# Side-chain changes at a minibinder interface with a histidine kinase

The binder covers a β-sheet edge and the neighbouring sheet face and loops of a histidine kinase from Actinomycetaceae. This surface combines exposed backbone, aromatic side chains and clusters of acidic residues. All structures and outcomes here are computed predictions, with no binding measurements behind them.

Target sequence: MGLFSRPKPAEEAPLTPPISQERLIDLFKERGWHYFVDSDGDLGGTWDDDQFYFMLRGENKEILHIQSLWHLSVPMEKLEEARAFIREWHRTKLWPKAYHRINDEGVVRIFCENSIDWEHGATDAQINQQVSCALGTASEFYRELGAALGM

Starting design, a minibinder of 94 residues: MTLEELIEKLKKLFEEFAKNPKKKEELKPYGVPNYRIGPDKGDGKKAVEIQLHEKWLDYVETPEDLEKVNKLLEEIKEVAKEKGYNVKVIIYVN

Computed backbone of the complex, before any changes:
Amino acid sequence: MGLFSRPKPAEEAPLTPPISQERLIDLFKERGWHYFVDSDGDLGGTWDDDQFYFMLRGENKEILHIQSLWHLSVPMEKLEEARAFIREWHRTKLWPKAYHRINDEGVVRIFCENSIDWEHGATDAQINQQVSCALGTASEFYRELGAALGM
Amino acid sequence: MTLEELIEKLKKLFEEFAKNPKKKEELKPYGVPNYRIGPDKGDGKKAVEIQLHEKWLDYVETPEDLEKVNKLLEEIKEVAKEKGYNVKVIIYVN
């Protein structure tokens, strides 16, 4: 196949390319962010000592699920205060979704999460906005929870 | 041997792999391997997070050295399991 018979290169880059871990990493590098990959292969980083994970889910890895874990543990005697704070947050704020889990030692751990379905792809700007929103809203939530609990 | 003692042994093993002064200078910007106890993303249990920059893995140069690392990680996992801890390795890549 010579130059004269070479097919025209396709203009195949979609306006909203599929999301991927590689794209997320490229965007983090562009921001100069410190990030890691854990032994499960999940992308993450730490902001204000709180750990954030950026996971891709769904059959086609089209769902960006951002989960974070508050760095502080809540003692059981403060559980009802934490629950009340979470309930009021959900009544008055759009993000994040927050929840608690109780570990086998009776210690309360606090999480925030966001999910968005990019089944039709996303621009870099859309991904950056979603990531920034998740970081900002979770960080605000953790700060205000800590204040409410006197922690 | 305690969990803390095993983790310190792993840290020293990585430091031994990079004992050569040239290797130490190359690794200086990336810090020394370390650990912390924190929550696991999946279940909220405590996890031993073993933290290192990927550059430290360049100095696990032989199958024997890899075997030393893997044996020590298995010992850490066994002791951590007795305490109800998960173990995860956090690899920084930048």

The binder's third strand pairs with the target's edge strand, through backbone hydrogen bonds from binder V89 and I91 to target S39 and V37. Each candidate is made from the best design so far and compared with it. Changed positions always belong to the binder.

## The third strand and its surroundings

The first candidate changes E to Q at position 49 and K to E at position 88. E49 hydrogen-bonds to target Q51, and K88 to target Y53. Predicted affinity is far lower, and the model finds no reliable binding arrangement. A negative charge near target D38 and D40 may be repelled, though the two changes are not separated.

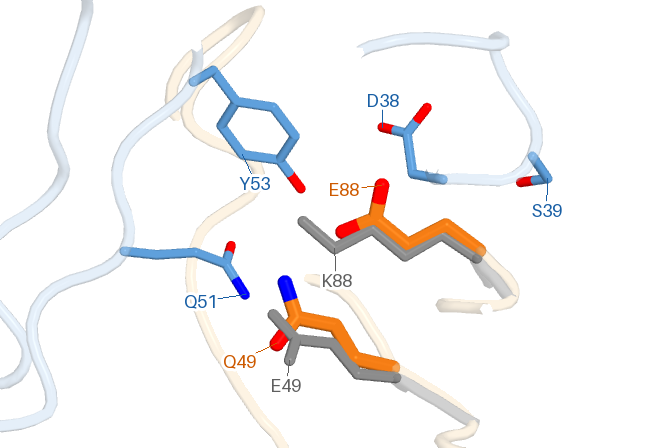
Changes at positions 49 and 88, overlaid on the earlier pose near target D38, S39, Q51 and Y53, with old side chains gray, new ones orange and target residues blue. These views use one predicted model apiece and draw its polar contacts as dashes; the text counts only contacts that most of the models share.

Next, Y to G at position 85 accompanies V to P at position 93. Y85 has no stable target contact, while V93 rests against target Y35. This candidate ranks far lower and cannot be placed with confidence. Proline may distort the backbone just past the paired strand, or glycine may loosen the binder's fold.

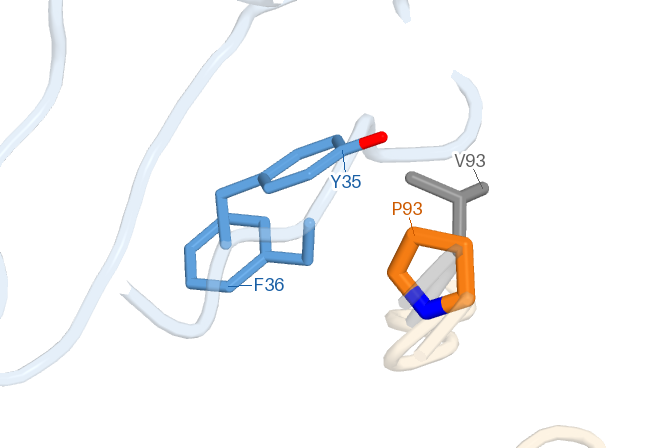
V to P at position 93, beside target Y35 and F36.

I to N at position 90 replaces a side chain lying against target F36 and D38. The change is expected to reduce affinity, and the binding arrangement becomes uncertain. Small, polar asparagine is probably a poor partner for the target's phenyl ring.

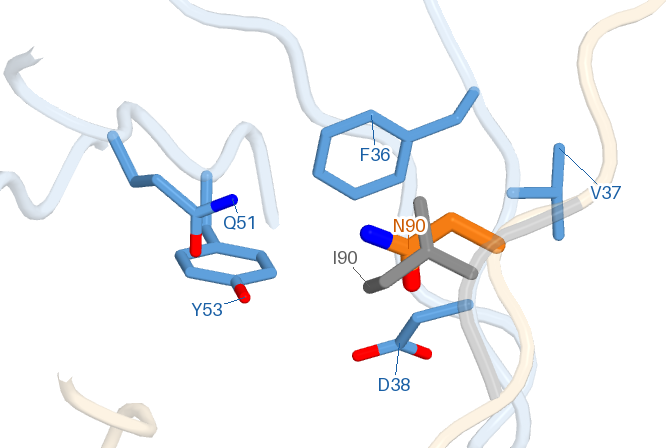
I to N at position 90, near target F36, V37 and D38.

K to V at position 88 alters only the lysine that hydrogen-bonds to target Y53. The candidate underperforms in silico, with no dependable model of the complex. Since a neutral replacement also costs something, lysine's reach or positive charge probably matters here. The starting design remains the best so far.

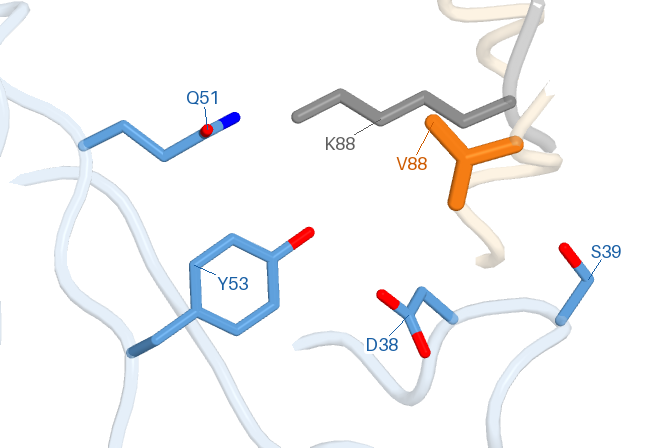
K to V at position 88, near target D38, S39 and Y53.

## The loop, second strand and tail

G to Y at position 42 comes with I to F at position 90. G42, in the loop before the second strand, only grazes target R101, and I90 contacts target F36 and D38. Predicted affinity is higher, and both changes carry forward.

F90 keeps the same partners, while Y42 hydrogen-bonds to target D40 and makes a backbone hydrogen bond with target R101. Binder D43 now engages target N103, though it also approaches the like-charged target D104. Binder N94 loses a hydrogen bond to target Y35. Broader aromatic packing or a better-anchored loop could explain the gain, but neither change is tested alone.

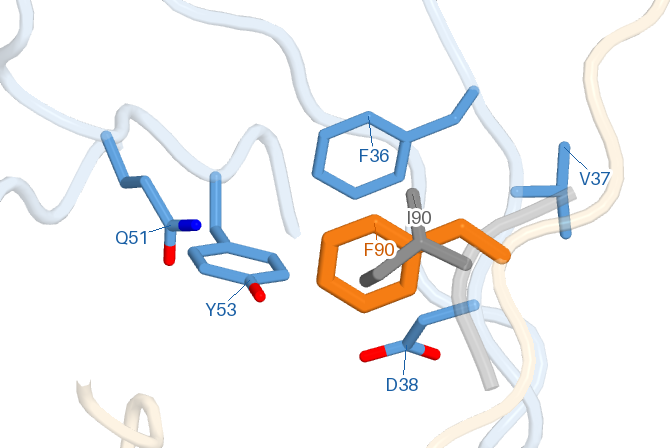
I to F at position 90, near target F36, D38 and Y53.

K to F at position 45 replaces a second-strand lysine that lies against target D104 and E105 and forms a salt bridge with the former. By the model, this candidate is less likely to bind. F45 contacts target N103, V107 and R109 instead, and binder D43 loses its hold on target N103. The new packing apparently does not repay the lost polar contacts.

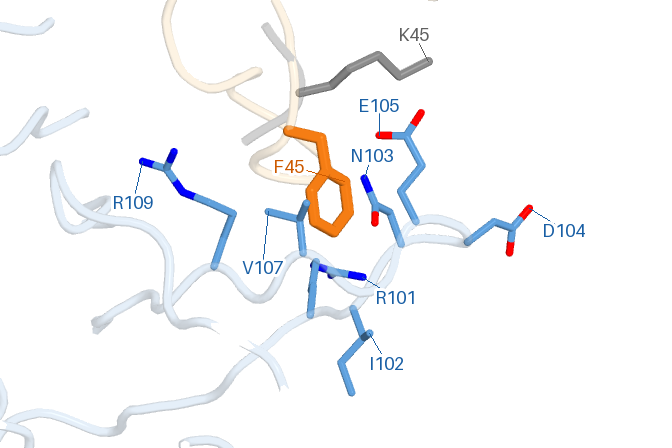
K to F at position 45, near target N103, D104, E105, V107 and R109.

In the binder's tail, V to K at position 93 exchanges a residue resting on target Y35. The candidate ranks higher and becomes the best design so far. K93 touches both Y35 and V37 of the target. Its long hydrocarbon stem probably covers more of the edge strand, and unlike proline it retains a backbone NH.

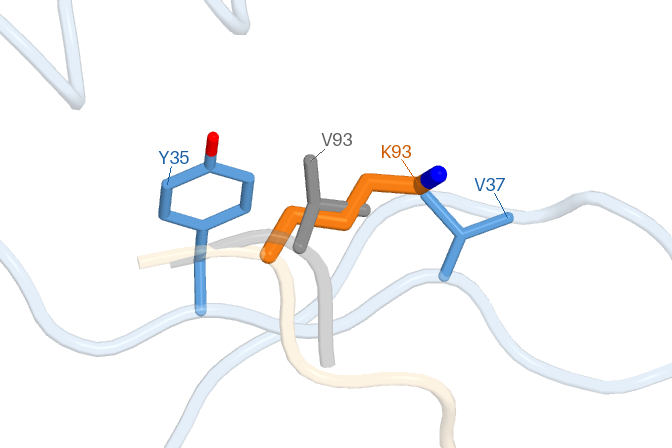
V to K at position 93, beside target Y35 and V37.

On the second strand, A to V at position 47 joins E to Q at position 49. A47 has no persistent target contact, and E49 hydrogen-bonds to target Q51. The pair outperforms the best design so far in silico, and both changes are kept.

Q49 retains that bond, and V47 still makes no steady contact. Elsewhere, binder K88 gains a salt bridge with target D40, while binder Y42 loses its hydrogen bond to that aspartate. Binder P39 and K93 gain backbone hydrogen bonds with target Q51 and Y35, respectively. Valine's preference for strands, or one less negative charge facing an acidic target, may help the binder settle. The result also points to E88 as the likelier problem in the first candidate.

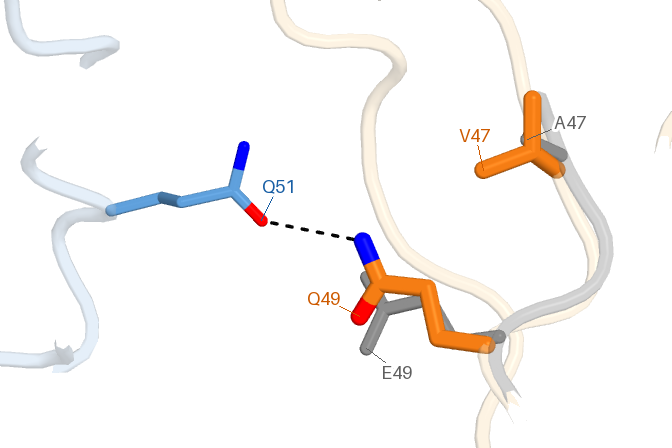
A to V at position 47 and E to Q at position 49, with target Q51.

Another candidate combines K to R at position 41 with D to E at position 43. K41 forms salt bridges with target D38, D40 and D42, lies against target Y53 and has a backbone hydrogen bond with target Q67. D43 contacts target N103. Predicted affinity is much lower.

Although both charges are preserved, R41 keeps only target D42 and Y53 as partners, and E43 merely brushes target R101 and N103. Binder G44 and K45 also lose bonds to target R109 and D104. The loop seems to need particular side-chain sizes as well as charges, though either change could be responsible.

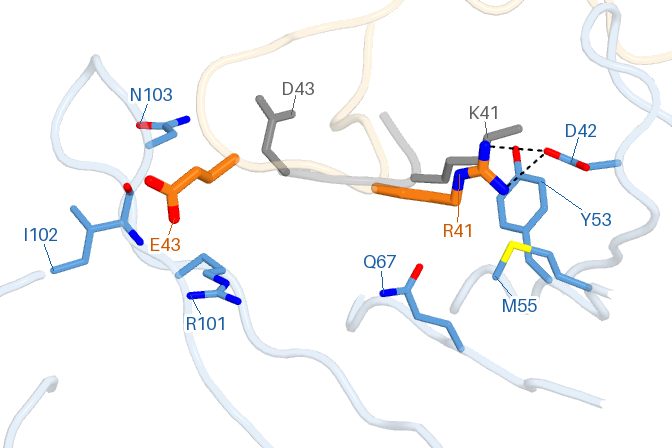
K to R at position 41 and D to E at position 43, near target D42, Y53, R101 and N103.

G to V at position 44 adds a side chain where glycine makes a backbone hydrogen bond with target R109. This change is expected to reduce affinity sharply. V44 has only glancing contact with target R101 and D104. Binder Y42 finds new partners in target R57 and Q67, but binder K41 loses its salt bridges to target D38 and D40. A branched residue probably cannot adopt glycine's conformation or fit its space, and so displaces the loop.

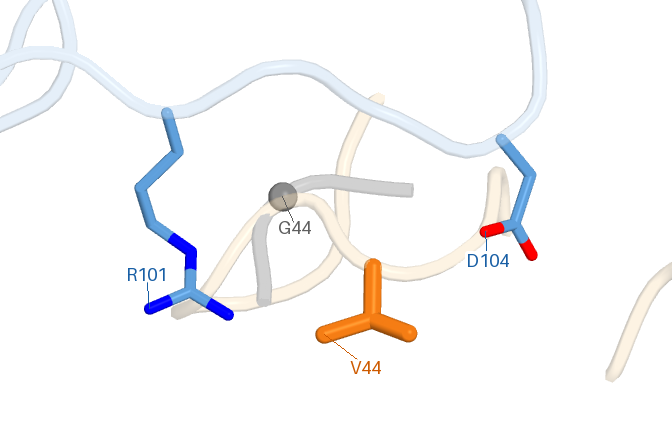
G to V at position 44, with the old binder overlaid on the new pose near target R101 and D104.

## Along the target's edge strand

Y to F at position 92 removes the hydroxyl from a ring lying against target Y35 and F36. Predicted affinity is about the same, and the design keeps its tyrosine. F92 holds both contacts, although binder N94 loses a backbone hydrogen bond with target H34. The ring, rather than the hydroxyl, appears to supply the interaction.

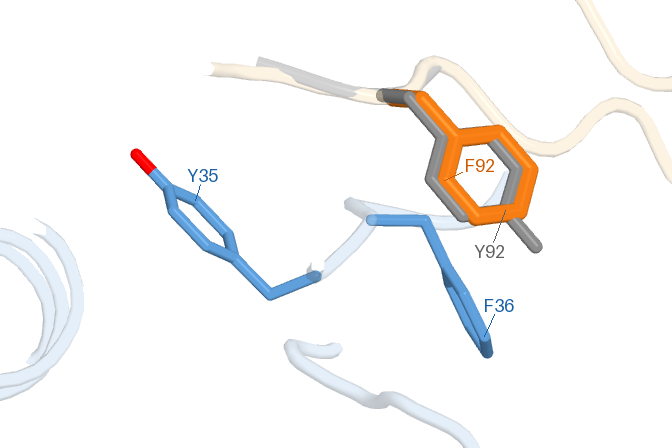
Y to F at position 92, beside target Y35 and F36.

K to E at position 88 is now paired with V to I at position 89. K88 forms a salt bridge with target D40, and V89 pairs its backbone with target S39. The candidate ranks far lower, and no trustworthy complex emerges. Charge reversal beside the aspartate is the likely cause, consistent with the other replacements of this lysine, although isoleucine may contribute.

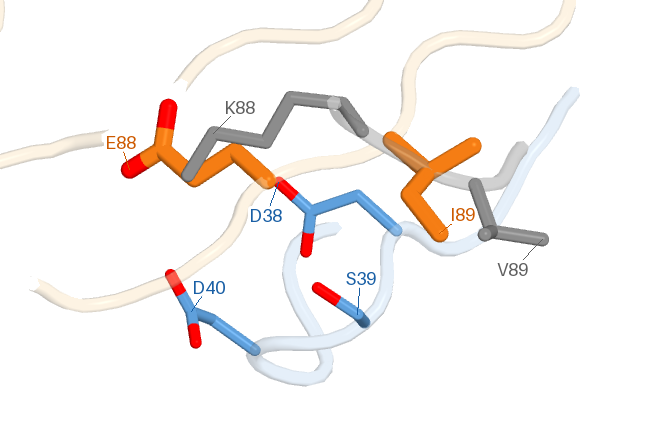
K to E at position 88 and V to I at position 89, near target D38, S39 and D40.

V to I at position 79 accompanies F to E at position 90. V79 sits in a helix without regular target contact, whereas F90 lies against target F36 and D38. The model makes this candidate much less likely to bind and leaves its placement unresolved. Glutamate would bring charge to an aromatic ring and an aspartate. Together with the asparagine result, this suggests that position 90 needs a hydrophobic residue.

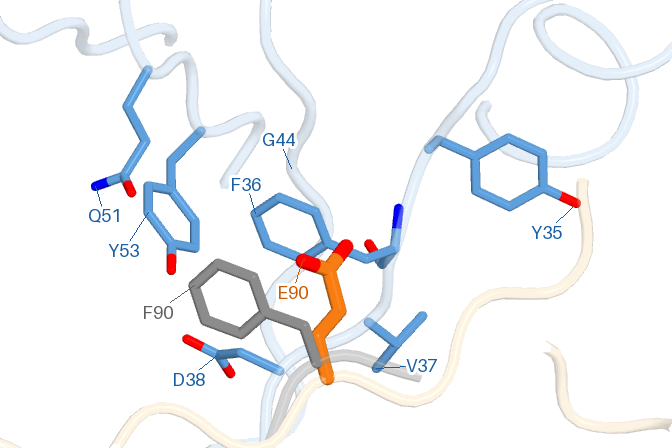
F to E at position 90, overlaid on the earlier pose near target F36, D38 and Y53.

## The loop over the sheet face

K to L at position 41 is combined with G to V at position 44. K41 bridges target D38, D40 and D42, and G44 has its backbone hydrogen bond with target R109. The candidate underperforms by a wide margin in silico, with no convincing bound arrangement. Leucine cannot form salt bridges, but V44 alone already causes a large drop, so leucine's share is unknown.

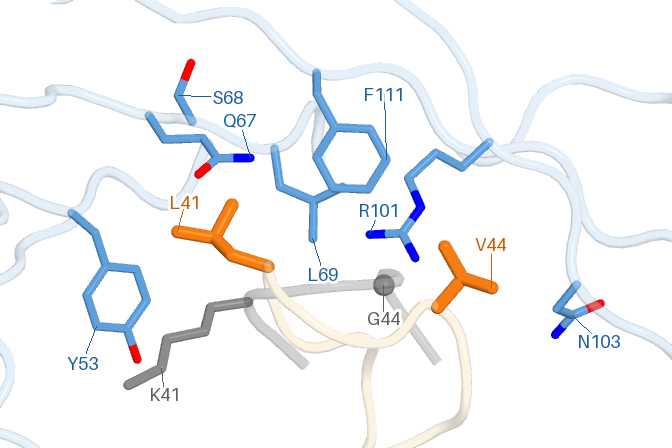
K to L at position 41 and G to V at position 44, near target Y53, Q67, R101 and N103.

R to K at position 36 comes with D to A at position 43. R36, on the first strand, has no lasting target contact. D43 touches target N103, makes a backbone hydrogen bond with it and sits near target D104. Predicted affinity is lower. A43 keeps both interactions with target N103 and removes the like-charge pairing, while binder K46 loses a backbone hydrogen bond with target E105. These contacts do not clearly explain the decline.

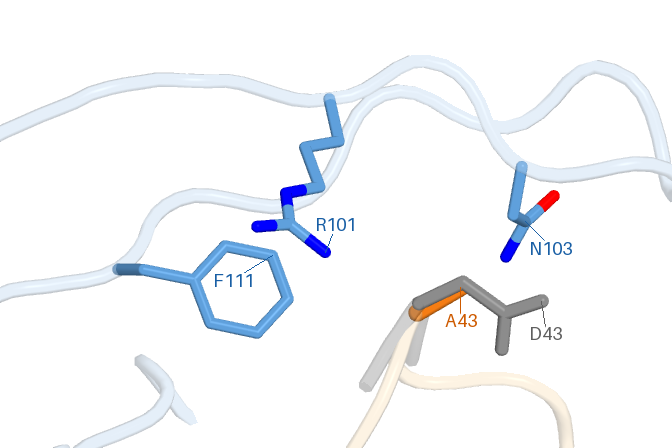
D to A at position 43, near target R101, N103 and F111.

K to L at position 41 and D to E at position 43 replace the lysine at the target's aspartate cluster and the residue against target N103. This candidate ranks far lower, and its contacts cannot be reliably assigned. Lost salt bridges are a plausible cause, but the longer side chain at position 43 may also disturb the loop.

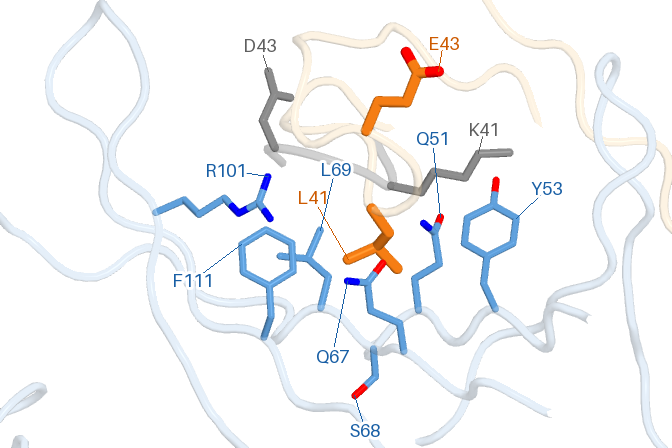
K to L at position 41 and D to E at position 43, near target Y53, Q67, R101 and F111.

## The whole interface

The best design overall carries G to Y at position 42, A to V at 47, E to Q at 49, I to F at 90 and V to K at 93. Its predicted affinity is far higher than that of the starting design, and its interface is modelled with confidence.

Final sequence: MTLEELIEKLKKLFEEFAKNPKKKEELKPYGVPNYRIGPDKYDGKKVVQIQLHEKWLDYVETPEDLEKVNKLLEEIKEVAKEKGYNVKVFIYKN

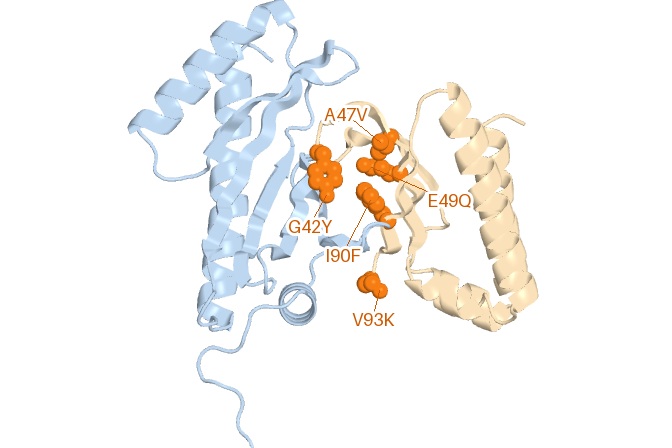
The final complex, with the target pale blue, the binder pale orange and side chains that differ from the start as orange spheres.

The predictions favor a binder that extends the target's sheet through backbone pairing at positions 89, 91 and 93. Along this edge, they favor a hydrophobic residue such as phenylalanine at 90 against target F36, either tyrosine or phenylalanine at 92, and lysine's long side chain at 93 across target Y35 and V37.

The target's acidic patches are best matched in the model by lysines: binder 41 at target D38, D40 and D42, binder 88 at target D40, and binder 45 at target D104. The evidence for position 41 comes only from paired changes, as does the support for Y42, D43, V47 and Q49. Glycine at 44 appears to keep the loop seated.

The predictions argue against polar or acidic residues at 90, branched bulk at 44 and loss of the lysines at 45 and 88. With less certainty about the individual cause, they also disfavor proline at 93 and replacements at 41 and 43, even those that preserve charge.